# Substitutions in a nanobody against a YwqK family antitoxin

The target was a YwqK family antitoxin from a Eubacteriales toxin-antitoxin system, possibly a single domain of it. The site spanned a short helix, neighboring loops and a face of β-strands, mixing aromatic and charged side chains.

Target sequence: MERTAIDEAIILKKGINFDNLAFEYCSDRILDNYEENGGKPFTGITYELYDNGRISYYCYYVNGFSEGDFVKFYKDGTIRSISKMKRGKCTEETEWYQDGKIKEKGIYNCGICLSNEKWDEQGNLVYEKVSPTESEMLLIKKLSSVNYE

Starting nanobody, 125 residues: QVQLVESGGGSVQAGGSLRLSCAASGQTRRIAYLGWFRQAPGKEREGVAALDRFGSIRYYADSVKGRFTVSLDNAKNTVYLQMNSLKPEDTALYYCAALRVFSPDGYSPSEYGYWGQGTQVTVSA

Backbone model:
Amino acid sequence: MERTAIDEAIILKKGINFDNLAFEYCSDRILDNYEENGGKPFTGITYELYDNGRISYYCYYVNGFSEGDFVKFYKDGTIRSISKMKRGKCTEETEWYQDGKIKEKGIYNCGICLSNEKWDEQGNLVYEKVSPTESEMLLIKKLSSVNYE
Amino acid sequence: QVQLVESGGGSVQAGGSLRLSCAASGQTRRIAYLGWFRQAPGKEREGVAALDRFGSIRYYADSVKGRFTVSLDNAKNTVYLQMNSLKPEDTALYYCAALRVFSPDGYSPSEYGYWGQGTQVTVSA
Repeated sequence: MERTAIDEAIILKKGINFDNLAFEYCSDRILDNYEENGGKPFTGITYELYDNGRISYYCYYVNGFSEGDFVKFYKDGTIRSISKMKRGKCTEETEWYQDGKIKEKGIYNCGICLSNEKWDEQGNLVYEKVSPTESEMLLIKKLSSVNYE
Repeated sequence: QVQLVESGGGSVQAGGSLRLSCAASGQTRRIAYLGWFRQAPGKEREGVAALDRFGSIRYYADSVKGRFTVSLDNAKNTVYLQMNSLKPEDTALYYCAALRVFSPDGYSPSEYGYWGQGTQVTVSA
């Protein structure tokens, strides 16, 4: 995964602070206002700010669910992580230390971790999951076979 | 914003129980996850337990599984941590924290943006 992001100035200009968004009742879906105030499913980019005014993350949404890049930052503006989102579910994530060394990589399906790798600050691999467990494989098959949309 | 206030800390003998509470106020309808964290003297802050806004469990630390239970009372915007069979190594400052957006690992302190002041738990041998 390439460690690149949309320019902060563009996010601040085109995005919406999450303070102006809301969750739909009994759902993870994001609305552009409270439901009782006529909120509609949000499409666009949202962000939040650190106390120093730098963005802490931005996330793209389509019809109220995260879709595409979910990018988190350290306070100095360097990229902390990039998650690839599909209809509100993370499919892939890479995290870096502040100096740019890789910290973690994960691959996911239906919320189940397929693989994960973690490194320490010296670059040593300190954890590795190369495949799902047998029960996770069965669960993935069940969730995939009932996925009708 | 969101304000978080912990209560229920105290001193107890090993094997005893405590129940922590965290009352959330402010923009609570924008919270995705609530979690309990702890920090012992000289150690890094670590995740203890977390749940989503529907009360579904996301995480328990291995060291507390079977002994601690996290739960949510939506009507009161309050999350609880029931701590049973307490050990001296559970001694720490316990924090409640809130996360407004999805995170795949939702147990890392760095993911949470809103924090309470903490409540002290001390377990005597």

All structures and binding outcomes here were predicted by computation, not measured. Numbering is sequential along each chain, not an antibody scheme. Each candidate was made from, and compared with, the best design so far, called the working design.

## R29K+V101N

In the binder's CDR1, R29 lay against target Y34 and formed a salt bridge with E36. In CDR3, V101 rested on target Y57 and F70. The predicted effect on binding was detrimental, and no reliable pose emerged. A polar asparagine may suit the aromatic patch poorly, but either substitution could have been responsible. Neither was kept.

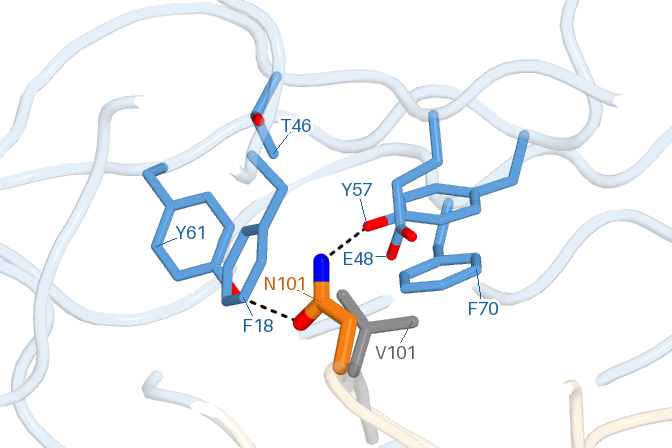
V101N near target F18, Y57 and F70, with the old side chain gray, the new one orange and target residues blue. In every panel, a dashed line is a polar contact in that particular model; only those that persist from model to model count as bonds in the text.

## I31G+R100K

Binder I31 (CDR1) only grazed target F23, while R100 (CDR3) contacted target F18 and paired with D19 and E48. Predicted affinity worsened, and the binder could not be placed with confidence. Lysine may bridge two carboxylates less well than arginine, or glycine may have loosened CDR1. The pair was dropped.

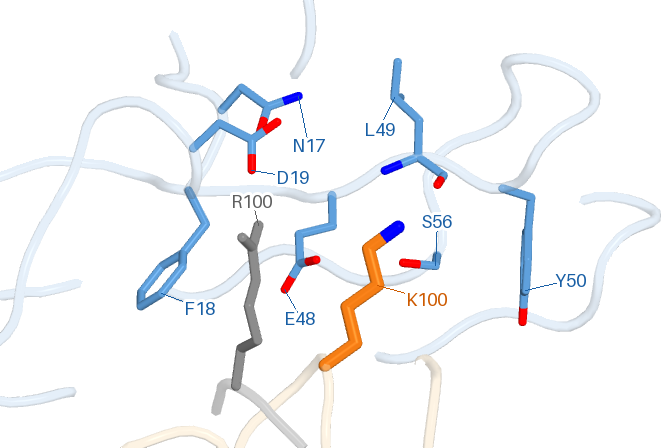
R100K, laid onto the earlier design's pose, near target F18, D19 and E48.

## R30S+E111D

Binder R30 (CDR1) contacted and hydrogen-bonded to target Y34 and the backbone of D19 and L21. E111 (CDR3) formed salt bridges with target K72 and R80. Together the substitutions seemed to help predicted binding.

S30 settled against target F18, and D111 kept both bridges. Binder Q1 and Q27 gained hydrogen bonds to target D19, and R29 a backbone bond to target F23, while binder S103 lost its bond to target K72. A smaller residue 30 may have let CDR1 reseat, though neither change was isolated. This became the working design.

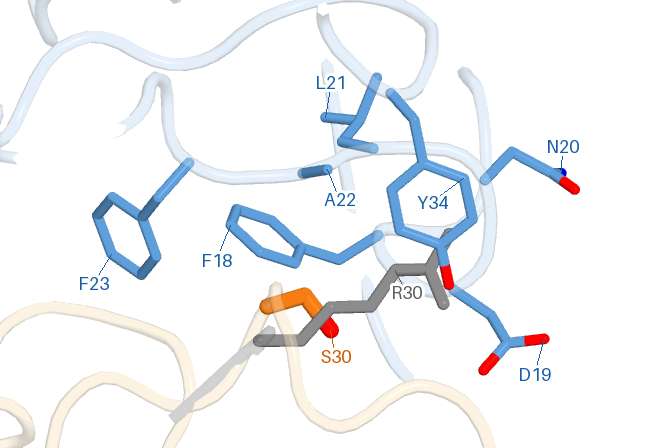
R30S near target F18, D19, L21 and Y34.

## R29G

Binder R29 now held target F23 through its backbone, and Y34 and E36 through its side chain. The predicted binding outcome was a loss. G29 made no lasting contact, and binder Q1 lost its bond to target D19, suggesting that the arginine anchored this end of the interface. R29 stayed.

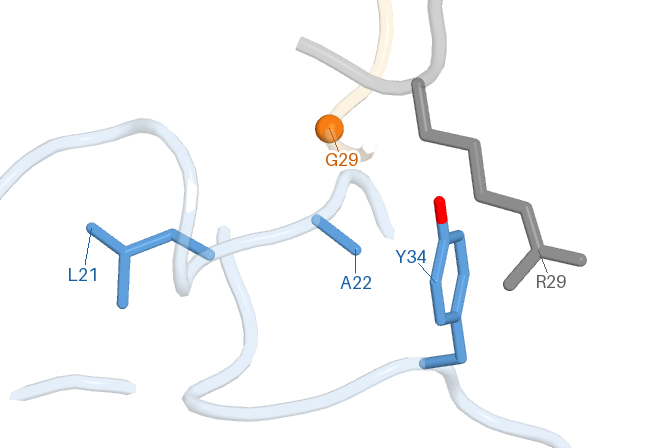
R29G near target L21, A22 and Y34, with the old binder laid onto the new pose.

## I31F+D111Q

Binder I31 brushed target F23, and D111 paired with target K72 and R80. The mutant was expected to bind far less avidly than the working design, and it gave no trustworthy pose. Glutamine removed the charge facing two basic residues, though a bulky phenylalanine could also have disturbed CDR1. Both were discarded.

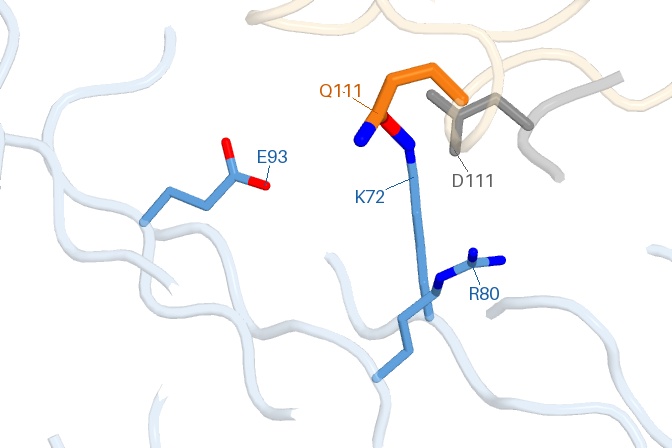
D111Q near target K72, R80 and E93.

## S30G+R53L

Binder S30 touched target F18. R53 (CDR2) lay on target F23, hydrogen-bonded to the S27 backbone and paired with D28. The modelled effect on binding was unfavorable.

L53 kept only the F23 contact, and G30 skimmed target F18 and F23. Binder Q27 lost its bond to target D19, and binder F102 shifted from target F70 toward F23 and D28. Lost polar contacts or a looser CDR1 could explain the result. The working design stood.

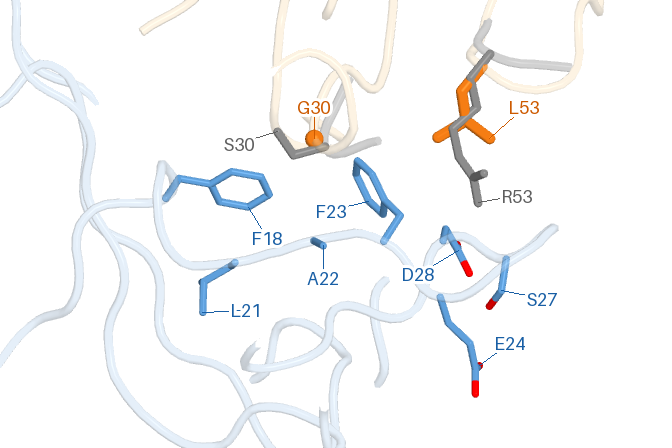
R53L and S30G near target F18, F23, S27 and D28.

## F102P

Binder F102 (CDR3) contacted target F70, M85 and C90, and its backbone hydrogen-bonded to K72. Predicted affinity improved. P102 retained only the M85 contact, so the contacts did not explain the gain. Proline restricts the backbone and may have stiffened CDR3 in a useful shape. It was carried forward.

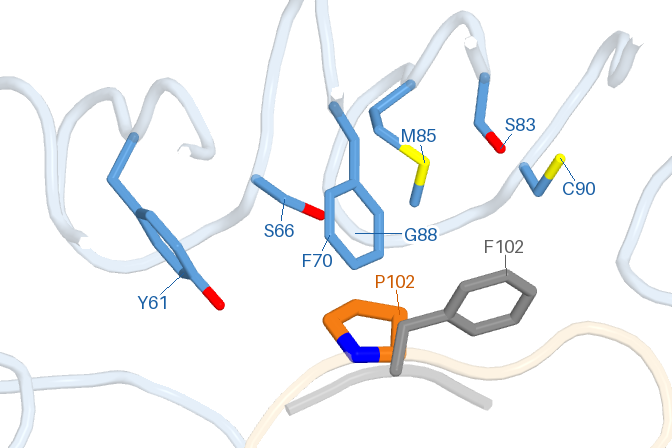
F102P near target F70, M85 and C90.

## D111G

In the new working design, binder D111 formed a salt bridge with target K72. The substitution appeared to hurt predicted binding badly. G111 scarcely reached K72, and binder P102 moved from target M85 to F23. The carboxylate probably helped hold CDR3 against the strands, and it was retained.

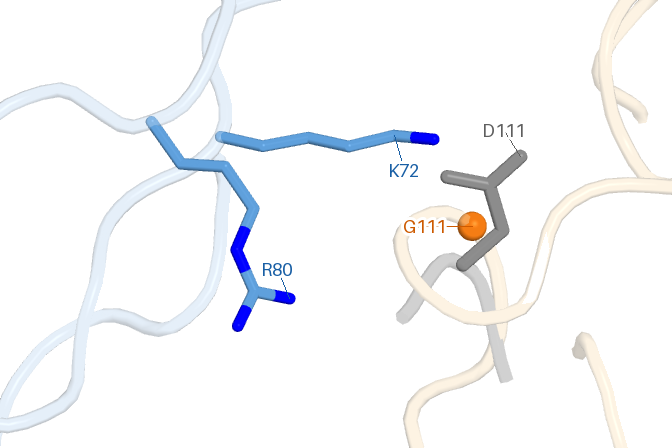
D111G near target K72 and R80.

## R53E+S110A

Binder R53 rested on target F23 and hydrogen-bonded to the backbone of E24 and S27. S110 (CDR3) bonded through its own backbone to target R80. The computed binding outcome was a large loss.

Both new residues made only glancing contact, and the bonds from binder Q1 to target D19 and binder R29 to target F23 disappeared. Glutamate near target E24 and D28 may have been repelled, although the alanine's share was unknown. Neither was adopted.

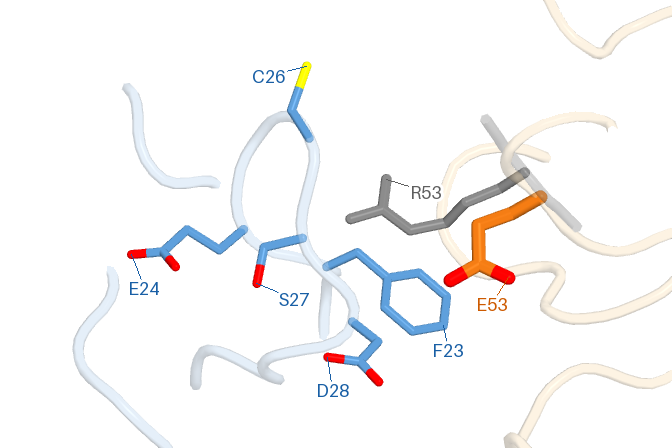
R53E near target F23, E24, S27 and D28.

## P104R+S110D

Binder P104 (CDR3) sat against target C90 and Y108, and S110 had its backbone bond to target R80. This mutant was predicted to bind more avidly than the working design.

R104 formed salt bridges with target E93 and E104, and both lay against and hydrogen-bonded to Y108. D110 simply kept the backbone bond. The arginine was the likelier contributor, since it reached an acidic pair that proline could not engage. Both substitutions entered the working design.

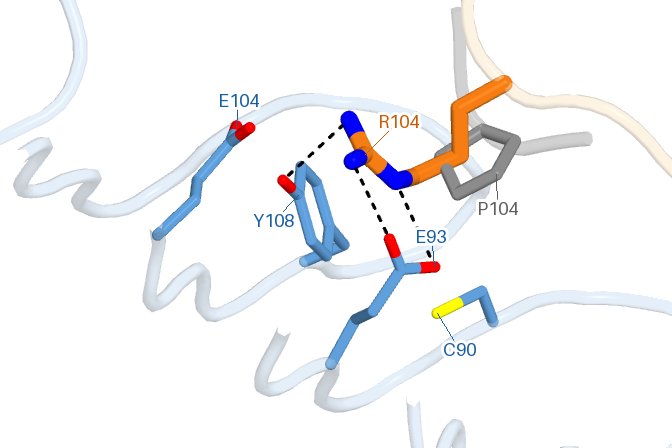
P104R near target C90, E93, E104 and Y108.

## R104S

Binder R104 engaged target E93, E104 and Y108. The predicted effect on binding was strongly detrimental. S104 only brushed E93, binder P102 lost target F70 and M85, and binder F54 lost target S27. This single change suggested that a long, positive side chain here also steadied other parts of the interface. R104 stayed.

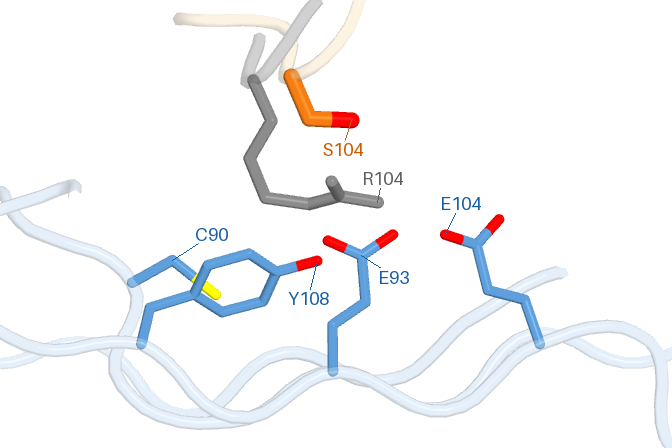
R104S near target E93, E104 and Y108.

## R29T+V101Y

Binder R29 held target F23, Y34 and E36, while V101 nestled among target F18, Y57 and F70. Modelled affinity worsened sharply.

T29 lost the salt bridge and backbone bond, Y101 kept Y57 and F70 but not F18, and binder P102 came away from target F70 and M85. Threonine was probably too short to replace arginine, and tyrosine may have crowded the patch. The pair was dropped.

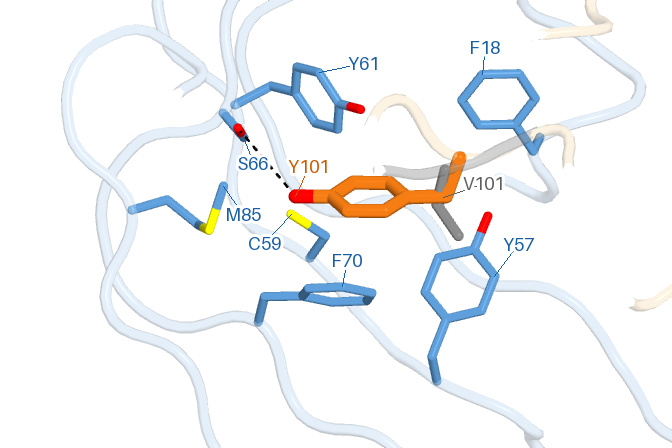
V101Y near target F18, Y57 and F70.

## S108T+D110S

Binder S108 (CDR3) lightly touched target R80, to which D110 made a backbone hydrogen bond. The pair seemed not to matter for predicted binding. T108 stayed peripheral, and S110 still hydrogen-bonded to R80. A charge at 110 thus looked dispensable, further pointing to R104 as the source of the earlier gain. The working design was unchanged.

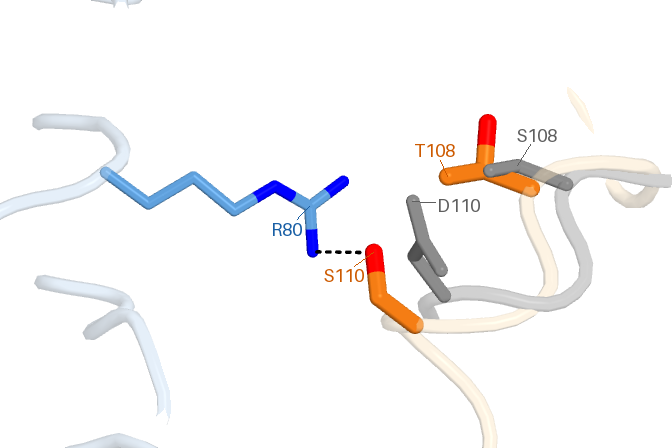
D110S and S108T beside target R80.

## R53S+P102F

Binder R53 contacted target F23 and the E24 and S27 backbone, and P102 lay on target F70 and M85. The binding outcome was predicted to be a loss.

S53 had no stable contact, and F102 turned toward target F23 and D28. New contacts from binder S30 to target L21 and F23 apparently did not compensate. Either the shorter residue 53 or a more flexible CDR3 could have been responsible, and neither was kept.

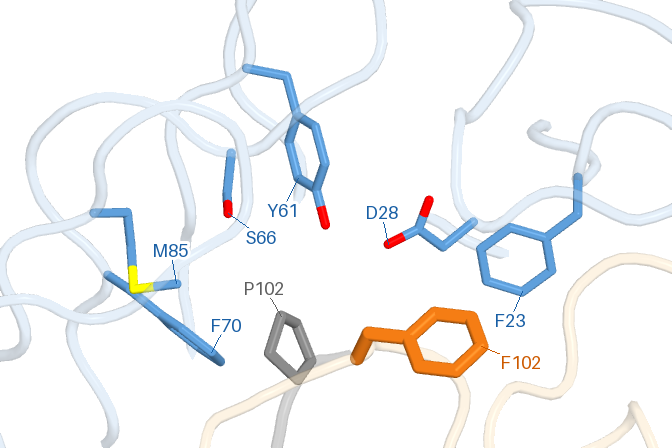
P102F near target F23, D28, F70 and M85.

## Q27K

Binder Q27 (CDR1) contacted target D19 and Y34, hydrogen-bonding to Y34 and the backbone of D19 and L21. The mutant was expected to bind about as well as the working design. K27 kept only a contact with D19. Perhaps the lost bonds were worth little, or a positive charge near the aspartate offset them. Q27 stayed.

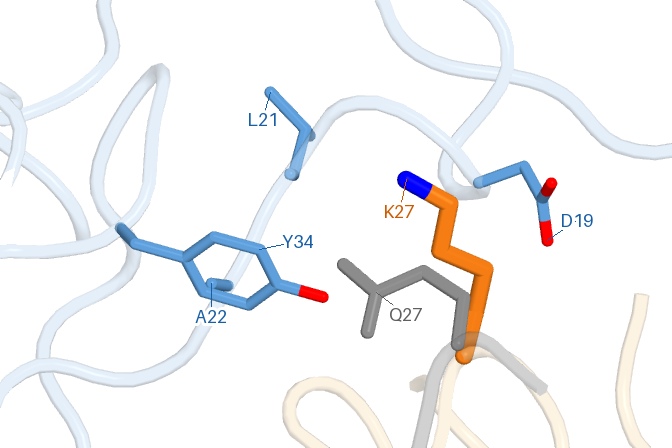
Q27K near target D19, L21 and Y34.

## D111A+Y114S

Binder D111 bridged target K72 and R80, and Y114 (CDR3) lay against and hydrogen-bonded to target E48. The computed effect on binding was severely detrimental.

A111 hardly reached K72, and S114 had no persistent contact. Binder D110 picked up a salt bridge to target R80, but that did not rescue the design. The result fitted a need for an acid at 111, although losing the tyrosine may have contributed. Both were discarded.

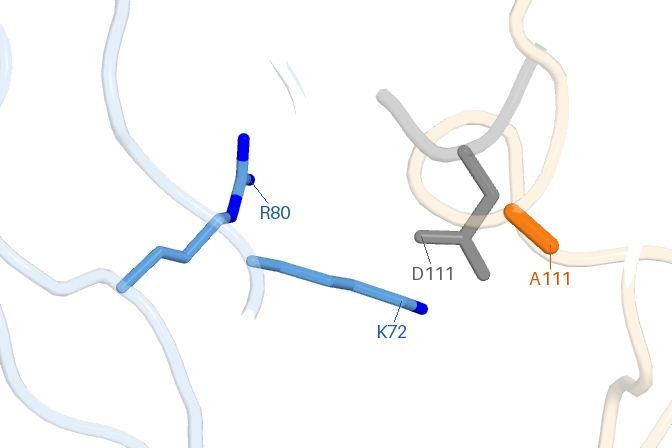
D111A near target K72 and R80.

## The best design

The best design carried R30S+F102P+P104R+S110D+E111D. It was predicted to bind far better than the starting nanobody, with moderate confidence in the modelled interface.

Final sequence: QVQLVESGGGSVQAGGSLRLSCAASGQTRSIAYLGWFRQAPGKEREGVAALDRFGSIRYYADSVKGRFTVSLDNAKNTVYLQMNSLKPEDTALYYCAALRVPSRDGYSPDDYGYWGQGTQVTVSA

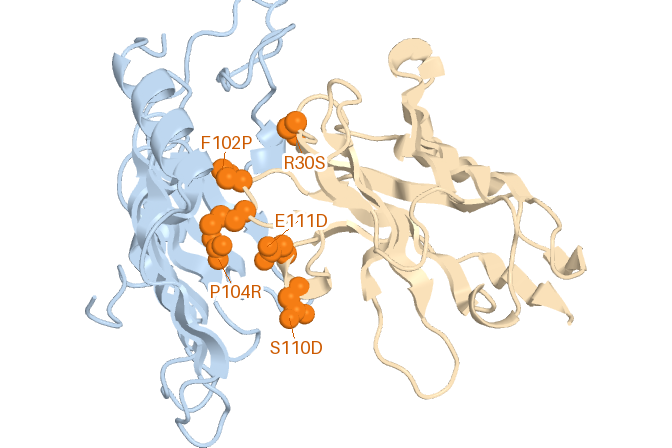
The final complex, with the target pale blue, the binder pale orange and side chains that differ from the start as orange spheres.

## What the target wants from a binder

The predictions favored complementary charges at separate anchors. Single substitutions gave the clearest support to binder R29 at target Y34 and E36, binder R104 at target E93, E104 and Y108, and an acid at binder 111 facing target K72 and R80. Proline was preferred to phenylalanine at binder 102, beside target F70 and M85.

Paired substitutions gave weaker support to binder R53 along the target's F23–S27 loop, R100 between target D19 and E48, and Y114 at target E48. They also suggested serine at binder 30 and a compact hydrophobic residue at 101, against target F18, Y57 and F70. Binder positions 27, 108 and 110 tolerated some change.

The predictions argued against shortening the anchoring arginines or neutralizing position 111 and, less certainly, against an acid at 53 or a polar or bulky residue at 101.